# A nanobody at the surface of a DUF7282 domain

A leucine on a helix of the target, a DUF7282 domain-containing protein, meets the starting nanobody with both its side chain and its backbone. The site also takes in a loop with a Pro-Gly-Pro stretch and a histidine on a strand.

Target sequence: MKKHLMTSAFLAATLASGSALAMDNMKVGVWGDNQSVADGTVTAKKVVAEENGWLVVHRTDESGKPGPVVAHAPLRKGKNSDVAAILTEDVKSGDMLMLMLHSEDGGMKTGIFEYTLGAKEDGPIKKDGKLVMKTITAK

Starting nanobody: QVQLVESGGGLVQPGGRLRLSCAASGFRFSWFSMQWYRQSPGTERELVAAINTNGRITDYGDSVKGRFTISRDNAKTTVYLEMNSLKPEDTATYYCSAKGPLDSYWGRGTQVTVSS

Backbone model:
Amino acid sequence: MKKHLMTSAFLAATLASGSALAMDNMKVGVWGDNQSVADGTVTAKKVVAEENGWLVVHRTDESGKPGPVVAHAPLRKGKNSDVAAILTEDVKSGDMLMLMLHSEDGGMKTGIFEYTLGAKEDGPIKKDGKLVMKTITAK
Amino acid sequence: QVQLVESGGGLVQPGGRLRLSCAASGFRFSWFSMQWYRQSPGTERELVAAINTNGRITDYGDSVKGRFTISRDNAKTTVYLEMNSLKPEDTATYYCSAKGPLDSYWGRGTQVTVSS
Repeated sequence: MKKHLMTSAFLAATLASGSALAMDNMKVGVWGDNQSVADGTVTAKKVVAEENGWLVVHRTDESGKPGPVVAHAPLRKGKNSDVAAILTEDVKSGDMLMLMLHSEDGGMKTGIFEYTLGAKEDGPIKKDGKLVMKTITAK
Repeated sequence: QVQLVESGGGLVQPGGRLRLSCAASGFRFSWFSMQWYRQSPGTERELVAAINTNGRITDYGDSVKGRFTISRDNAKTTVYLEMNSLKPEDTATYYCSAKGPLDSYWGRGTQVTVSS
């Protein structure tokens, strides 16, 4: 009898106290897989953002440091599925890319991606001191 | 060791021309956007010009637009500022800056003085 009550309370708390699905959908993150970029695009499978912002694709390498921006795409607050970004330069099979969450910090120029010139606007978002990103390899 | 070394400053008459260079070493230059800033005594450092990693996108402060040109040579790891039609108000220390998502680097500056 006590076992069933405790199991029901944990299950109800898991389902009711923020819903496991709702909490996972609101968890900030970037998801993506290794993929072909031969068509000139790269896709993040899912991006969850706390505010409107940008998916930004950087080159990277084995150092794990982000390099040049090679694509960006707009993000709405919340869950974004299958976010495709158009590459602004050639990316070859074997190249490493970071799919990264950036902010939208524009005054009167909201909707214009401003980060690529080293401005403070539209910079990377961090959670717990870490960049919100996913590294992939172009096929 | 990261280094940004500015050169090409000096004394020039109004209407004159200077070309600043910033030689970079110790980091992946082509992975960073580059900027020129300037500062006069008693003022805040202000953005003069910026250029993205591949050199295709530039921006300028309003007071220098049309007179100054930023460029970069990734093979020589150098950023340039071509300054034309110089005015006394362009007198300042000019600093080279490199910025990426995680890192920011500054040079030590070069003096430009525009005076009769």

All structures here are models, and the changes in binding estimated from them have not been tested by experiment.

At the outset, the binder's Ser33, Gln35 and Ile57 gather around that leucine, target Leu117. Binder Trp31 lies along the target's Pro66 loop, and CDR3 reaches target His58 and Leu131. Every mutation is made in the binder, and each variant is compared with the current lead, initially the starting design.

## CDR2 at the edge of the helix

I51Y replaces Ile51, which only grazes target Leu117. Carrying this mutation, the binder is predicted to attach less firmly. The model gives no reliable placement for the variant, so its contacts cannot explain the loss, though the ring may be too bulky here.

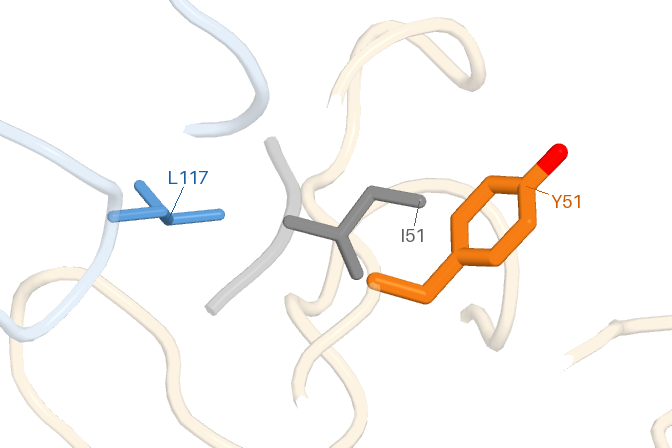
I51Y beside target Leu117, with the old side chain gray, the new one orange and the target blue. Dashes in these pictures mark polar contacts in a single prediction; the text counts only contacts that most of the models share.

I51T puts a smaller, polar side chain at the same glancing contact. Grafting it onto the current lead leaves the modelled grip about the same. Thr51 still brushes target Leu117, and binder Lys99 gains a hydrogen bond to the backbone of target Ala119. Threonine, β-branched like isoleucine, probably fits the same space. Neither mutation is kept.

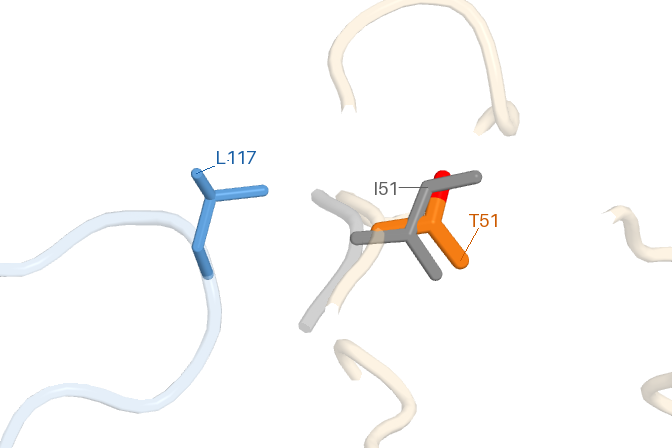
I51T beside target Leu117.

## CDR3 between strand and loop

L102I changes the branching of Leu102, which rests against target Pro66 and Leu131. The computed interaction is essentially undisturbed. Ile102 meets the same partners, as might be expected of an isomer, and the starting design remains the lead.

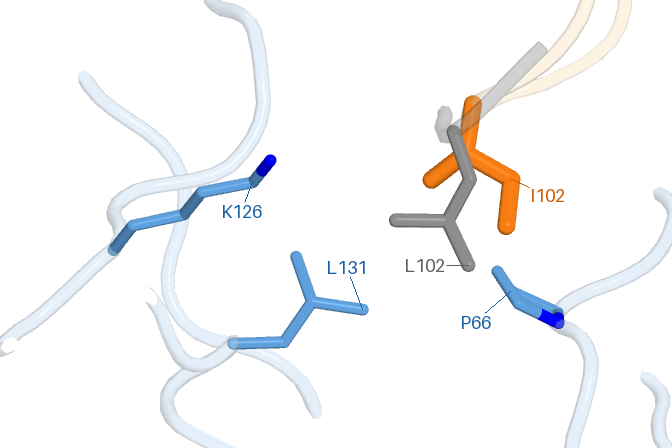
L102I with target Pro66, Lys126 and Leu131.

P101F replaces Pro101, which touches target His58, Pro66 and Tyr115. The variant's predicted affinity increases, and it becomes the current lead. Phe101 keeps those partners and reaches target Met100, Pro124 and Leu131, while binder Leu102 loses its contacts. The larger ring appears to fill a mostly hydrophobic hollow that proline only borders.

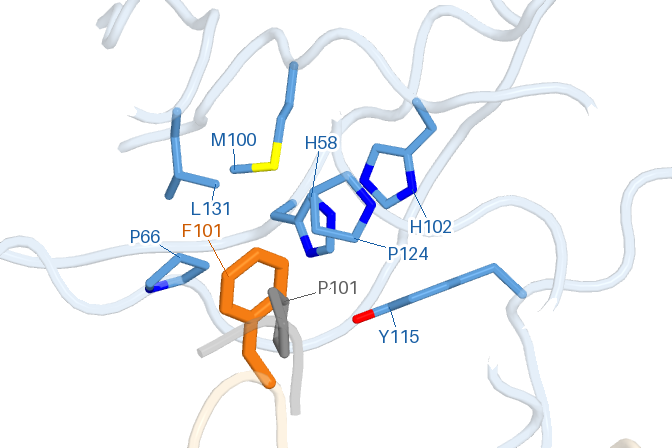
P101F among target His58, Pro66, Met100, Tyr115, Pro124 and Leu131.

## The far end of CDR2

T58P alters Thr58, which makes only faint contact with target Leu117. Introducing it is expected to leave binding roughly intact. The binder shifts: Pro58 meets target Thr116 and Phe101 meets target Leu117, but binder Ile57 leaves that leucine and binder Arg56 loses a hydrogen bond to the backbone of target Thr88. Gains and losses may cancel, and the mutation is set aside.

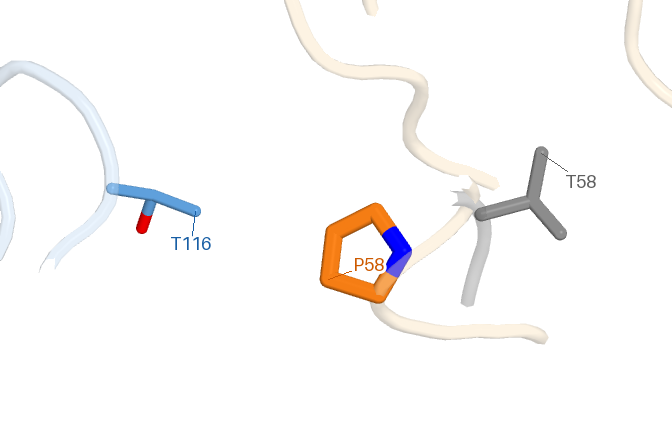
T58P near target Thr116, with the old binder laid onto the new pose.

## Around the target's Pro66 loop

L102Y replaces Leu102, which now lacks a steady partner. Carrying tyrosine here, the binder is predicted to attach more firmly, and L102Y joins P101F in the lead. Tyr102 lies against target Pro66. Aromatic faces pair well with proline rings, which plausibly accounts for the gain.

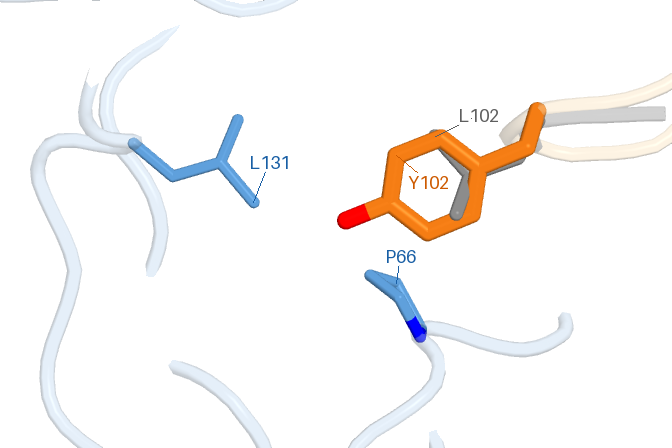
L102Y with target Pro66 and Leu131.

F101I removes the ring that sits among target His58, Pro66, Met100, Pro124 and Leu131. Grafting it onto the current lead greatly loosens the modelled grip, so Phe101 stays. Ile101 touches all the same residues plus target Tyr115, while binder Asn54 loses a hydrogen bond to target Glu89. The local contacts do not explain so large a loss; a flat ring may fill the hollow more closely than a branched chain.

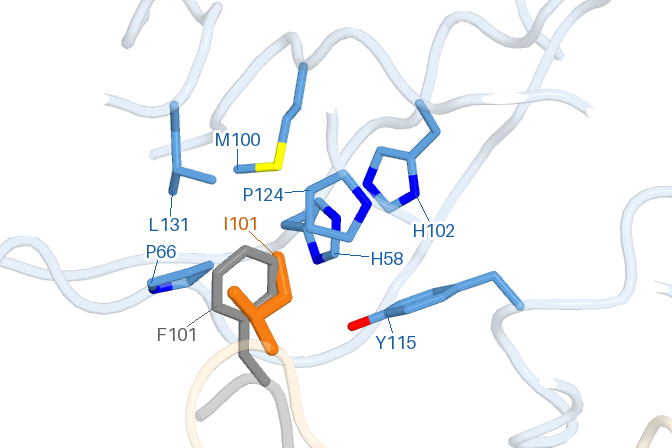
F101I among target His58, Pro66, Met100, Tyr115, Pro124 and Leu131.

W31Y shrinks the CDR1 aromatic that covers target Thr60, Gly67 and Pro68. With this mutation, the computed interaction is undermined, and Trp31 is retained. Tyr31 holds on to the glycine and proline but loses the threonine. The broader indole probably spans this loop better than a single ring can.

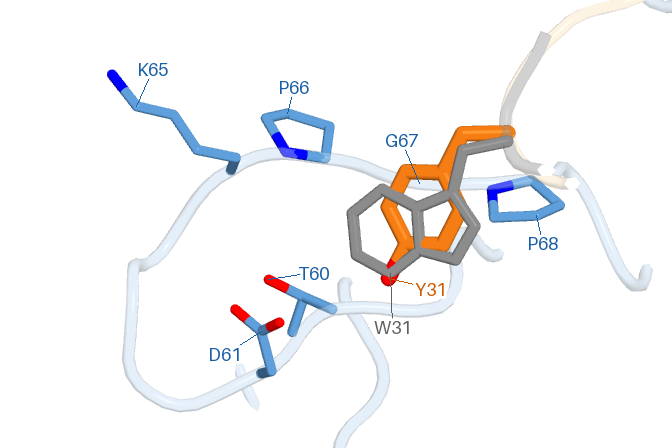
W31Y along target Thr60, Asp61 and Lys65 through Pro68.

Y102W enlarges the CDR3 ring resting on target Pro66. The variant's predicted affinity is about maintained, and the lead keeps Tyr102. Trp102 preserves the proline contact and adds target Lys126 and Leu131. Either ring seems to supply what matters, with little benefit from the extra reach.

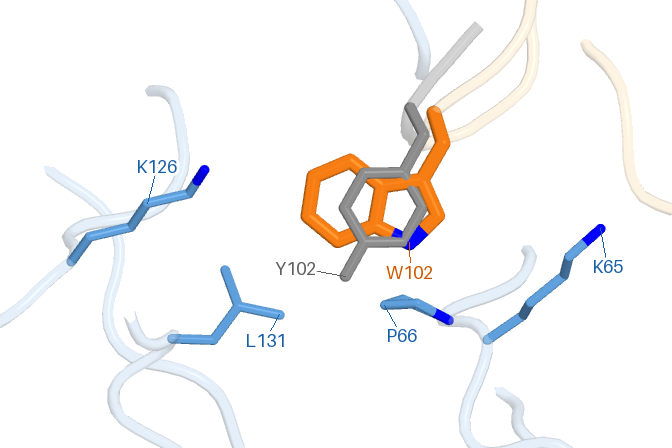
Y102W with target Lys65, Pro66, Lys126 and Leu131.

## CDR2 against target Leu117

I57L moves a methyl branch in Ile57, which leans on target Leu117. Introducing it is expected to raise binding, and the lead becomes I57L+P101F+L102Y. Leu57 has the same partner, so no new contact explains the gain. Branching farther from the backbone may let the two side chains nest more closely.

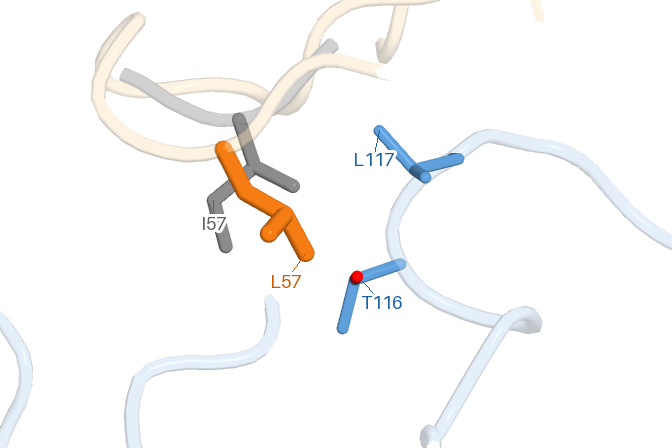
I57L beside target Thr116 and Leu117.

## The hollow at target His58 and Met100

F101K puts a charged chain where Phe101 meets target His58, Pro66, Met100, Pro124 and Leu131. Carrying it, the binder is predicted to attach far less firmly, and the variant is dropped. No dependable pose emerges. A likely cause is the loss of the ring, compounded by the cost of burying a charge in largely nonpolar surroundings.

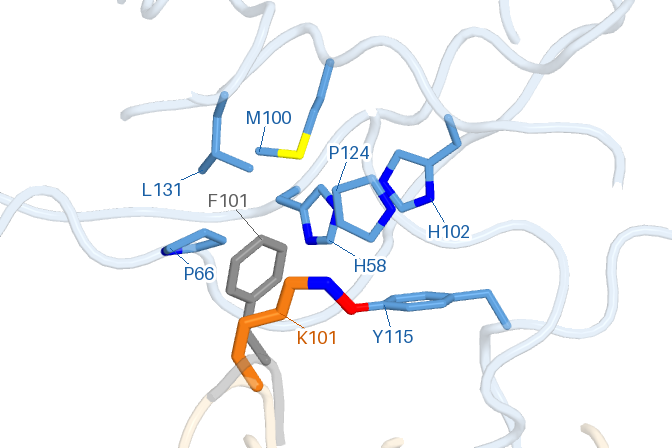
F101K with target His58, Pro66, Met100, Pro124 and Leu131.

F101P exchanges the same ring, with the same partners, for the original proline. Grafting it onto the current lead sharply loosens the modelled grip. Pro101 touches only target Pro66, and a new hydrogen bond from binder Lys99 to the backbone of target Gly118 evidently cannot make up for the vacated hollow. Phe101 remains.

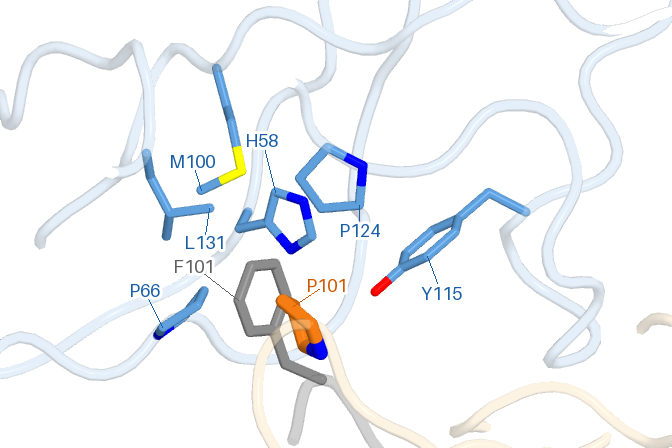
F101P with target His58, Pro66, Met100, Tyr115, Pro124 and Leu131.

## The helix and the surrounding loops

A50L enlarges Ala50, a CDR2 residue in contact with target Leu117. Owing to this mutation, the computed interaction is weakened, so alanine stays. Leu50 meets target Thr116 instead. Binder Ser33 trades its packing against Leu117 for a backbone hydrogen bond, binder Phe101 reaches that leucine, and binder Trp31 exchanges target Lys65 and Pro66 for Arg59. The added bulk seems to disturb the seating of the interface.

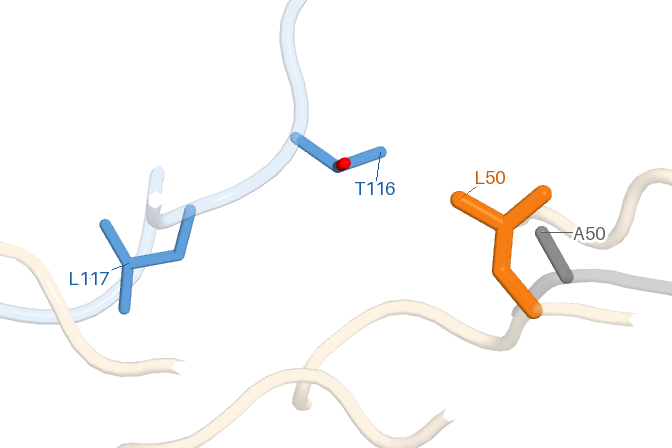
A50L beside target Thr116 and Leu117.

Y102L restores leucine where Tyr102 lies on target Pro66. The variant's predicted affinity decreases steeply, and tyrosine is kept. Leu102 again finds no lasting partner, supporting the inference that, next to Phe101, this position needs an aromatic ring to engage the proline.

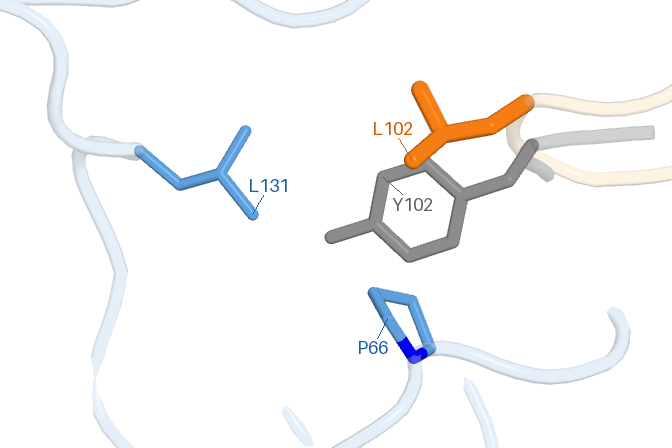
Y102L with target Pro66 and Leu131.

R56S shortens Arg56 of CDR2, which hydrogen-bonds to the backbone of target Thr88. Introducing it is expected to lower binding, and it is not adopted. Ser56 makes no stable contact, presumably because it is too short to reach that loop.

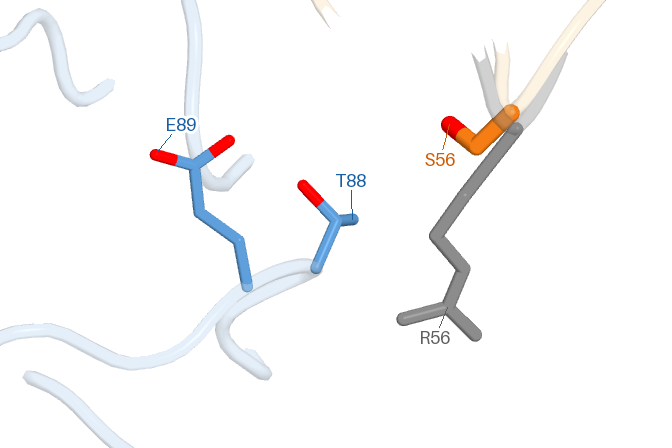
R56S near target Thr88 and Glu89.

L57S places a small polar residue where Leu57 presses on target Leu117. Carrying it, the binder is predicted to attach less firmly, so Leu57 stays. Ser57 has no steady partner, and binder Gln35 and Ala50 also lose their hold on Leu117, although binder Ser33 and Phe101 gain contacts with it. Reduced hydrophobic cover over the target leucine is the likely cost.

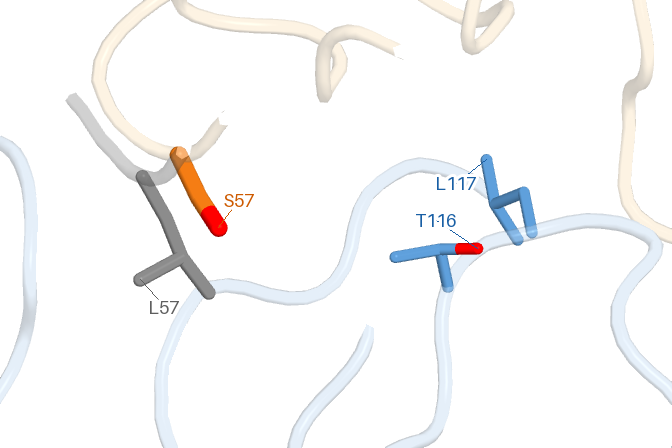
L57S beside target Thr116 and Leu117.

R28T replaces Arg28 of CDR1, which forms a salt bridge with target Asp61. Grafting it onto the current lead leaves the modelled grip essentially unchanged. Thr28 makes no persistent contact, which suggests that the bridge contributes little, as is common when water competes for both charges. The lead retains Arg28.

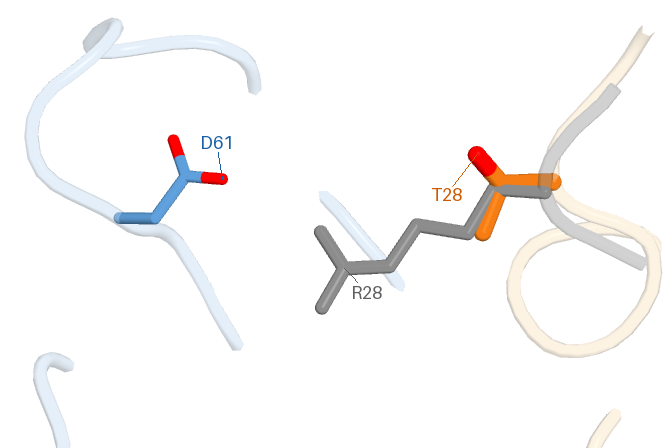
R28T near target Asp61.

## The whole interface

The best design is I57L+P101F+L102Y. It is predicted to bind far better than the starting nanobody, and its interface is modelled with confidence.

Final sequence: QVQLVESGGGLVQPGGRLRLSCAASGFRFSWFSMQWYRQSPGTERELVAAINTNGRLTDYGDSVKGRFTISRDNAKTTVYLEMNSLKPEDTATYYCSAKGFYDSYWGRGTQVTVSS

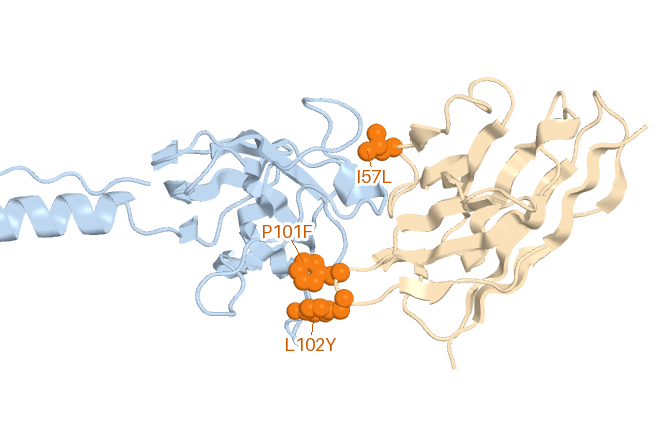
The final complex, with the target pale blue, the binder pale orange and the side chains that differ from the start as orange spheres.

The predictions favor a pair of aromatics in CDR3. Phenylalanine at binder position 101 occupies the hollow lined by target His58, Pro66, Met100, Pro124 and Leu131, where isoleucine, proline and lysine all fare much worse. Beside it, position 102 does better with tyrosine or tryptophan against target Pro66 than with leucine. In CDR1, tryptophan at 31 is preferred to tyrosine along the same target loop.

Around target Leu117, the models favor a close nonpolar fit, with leucine at binder position 57 and a small alanine at 50. They also favor arginine at 56, which reaches the backbone of target Thr88. Added bulk at binder positions 50 and 51 and serine at 56 or 57 are best avoided, whereas threonine at 28 or 51 and proline at 58 are predicted to make little difference.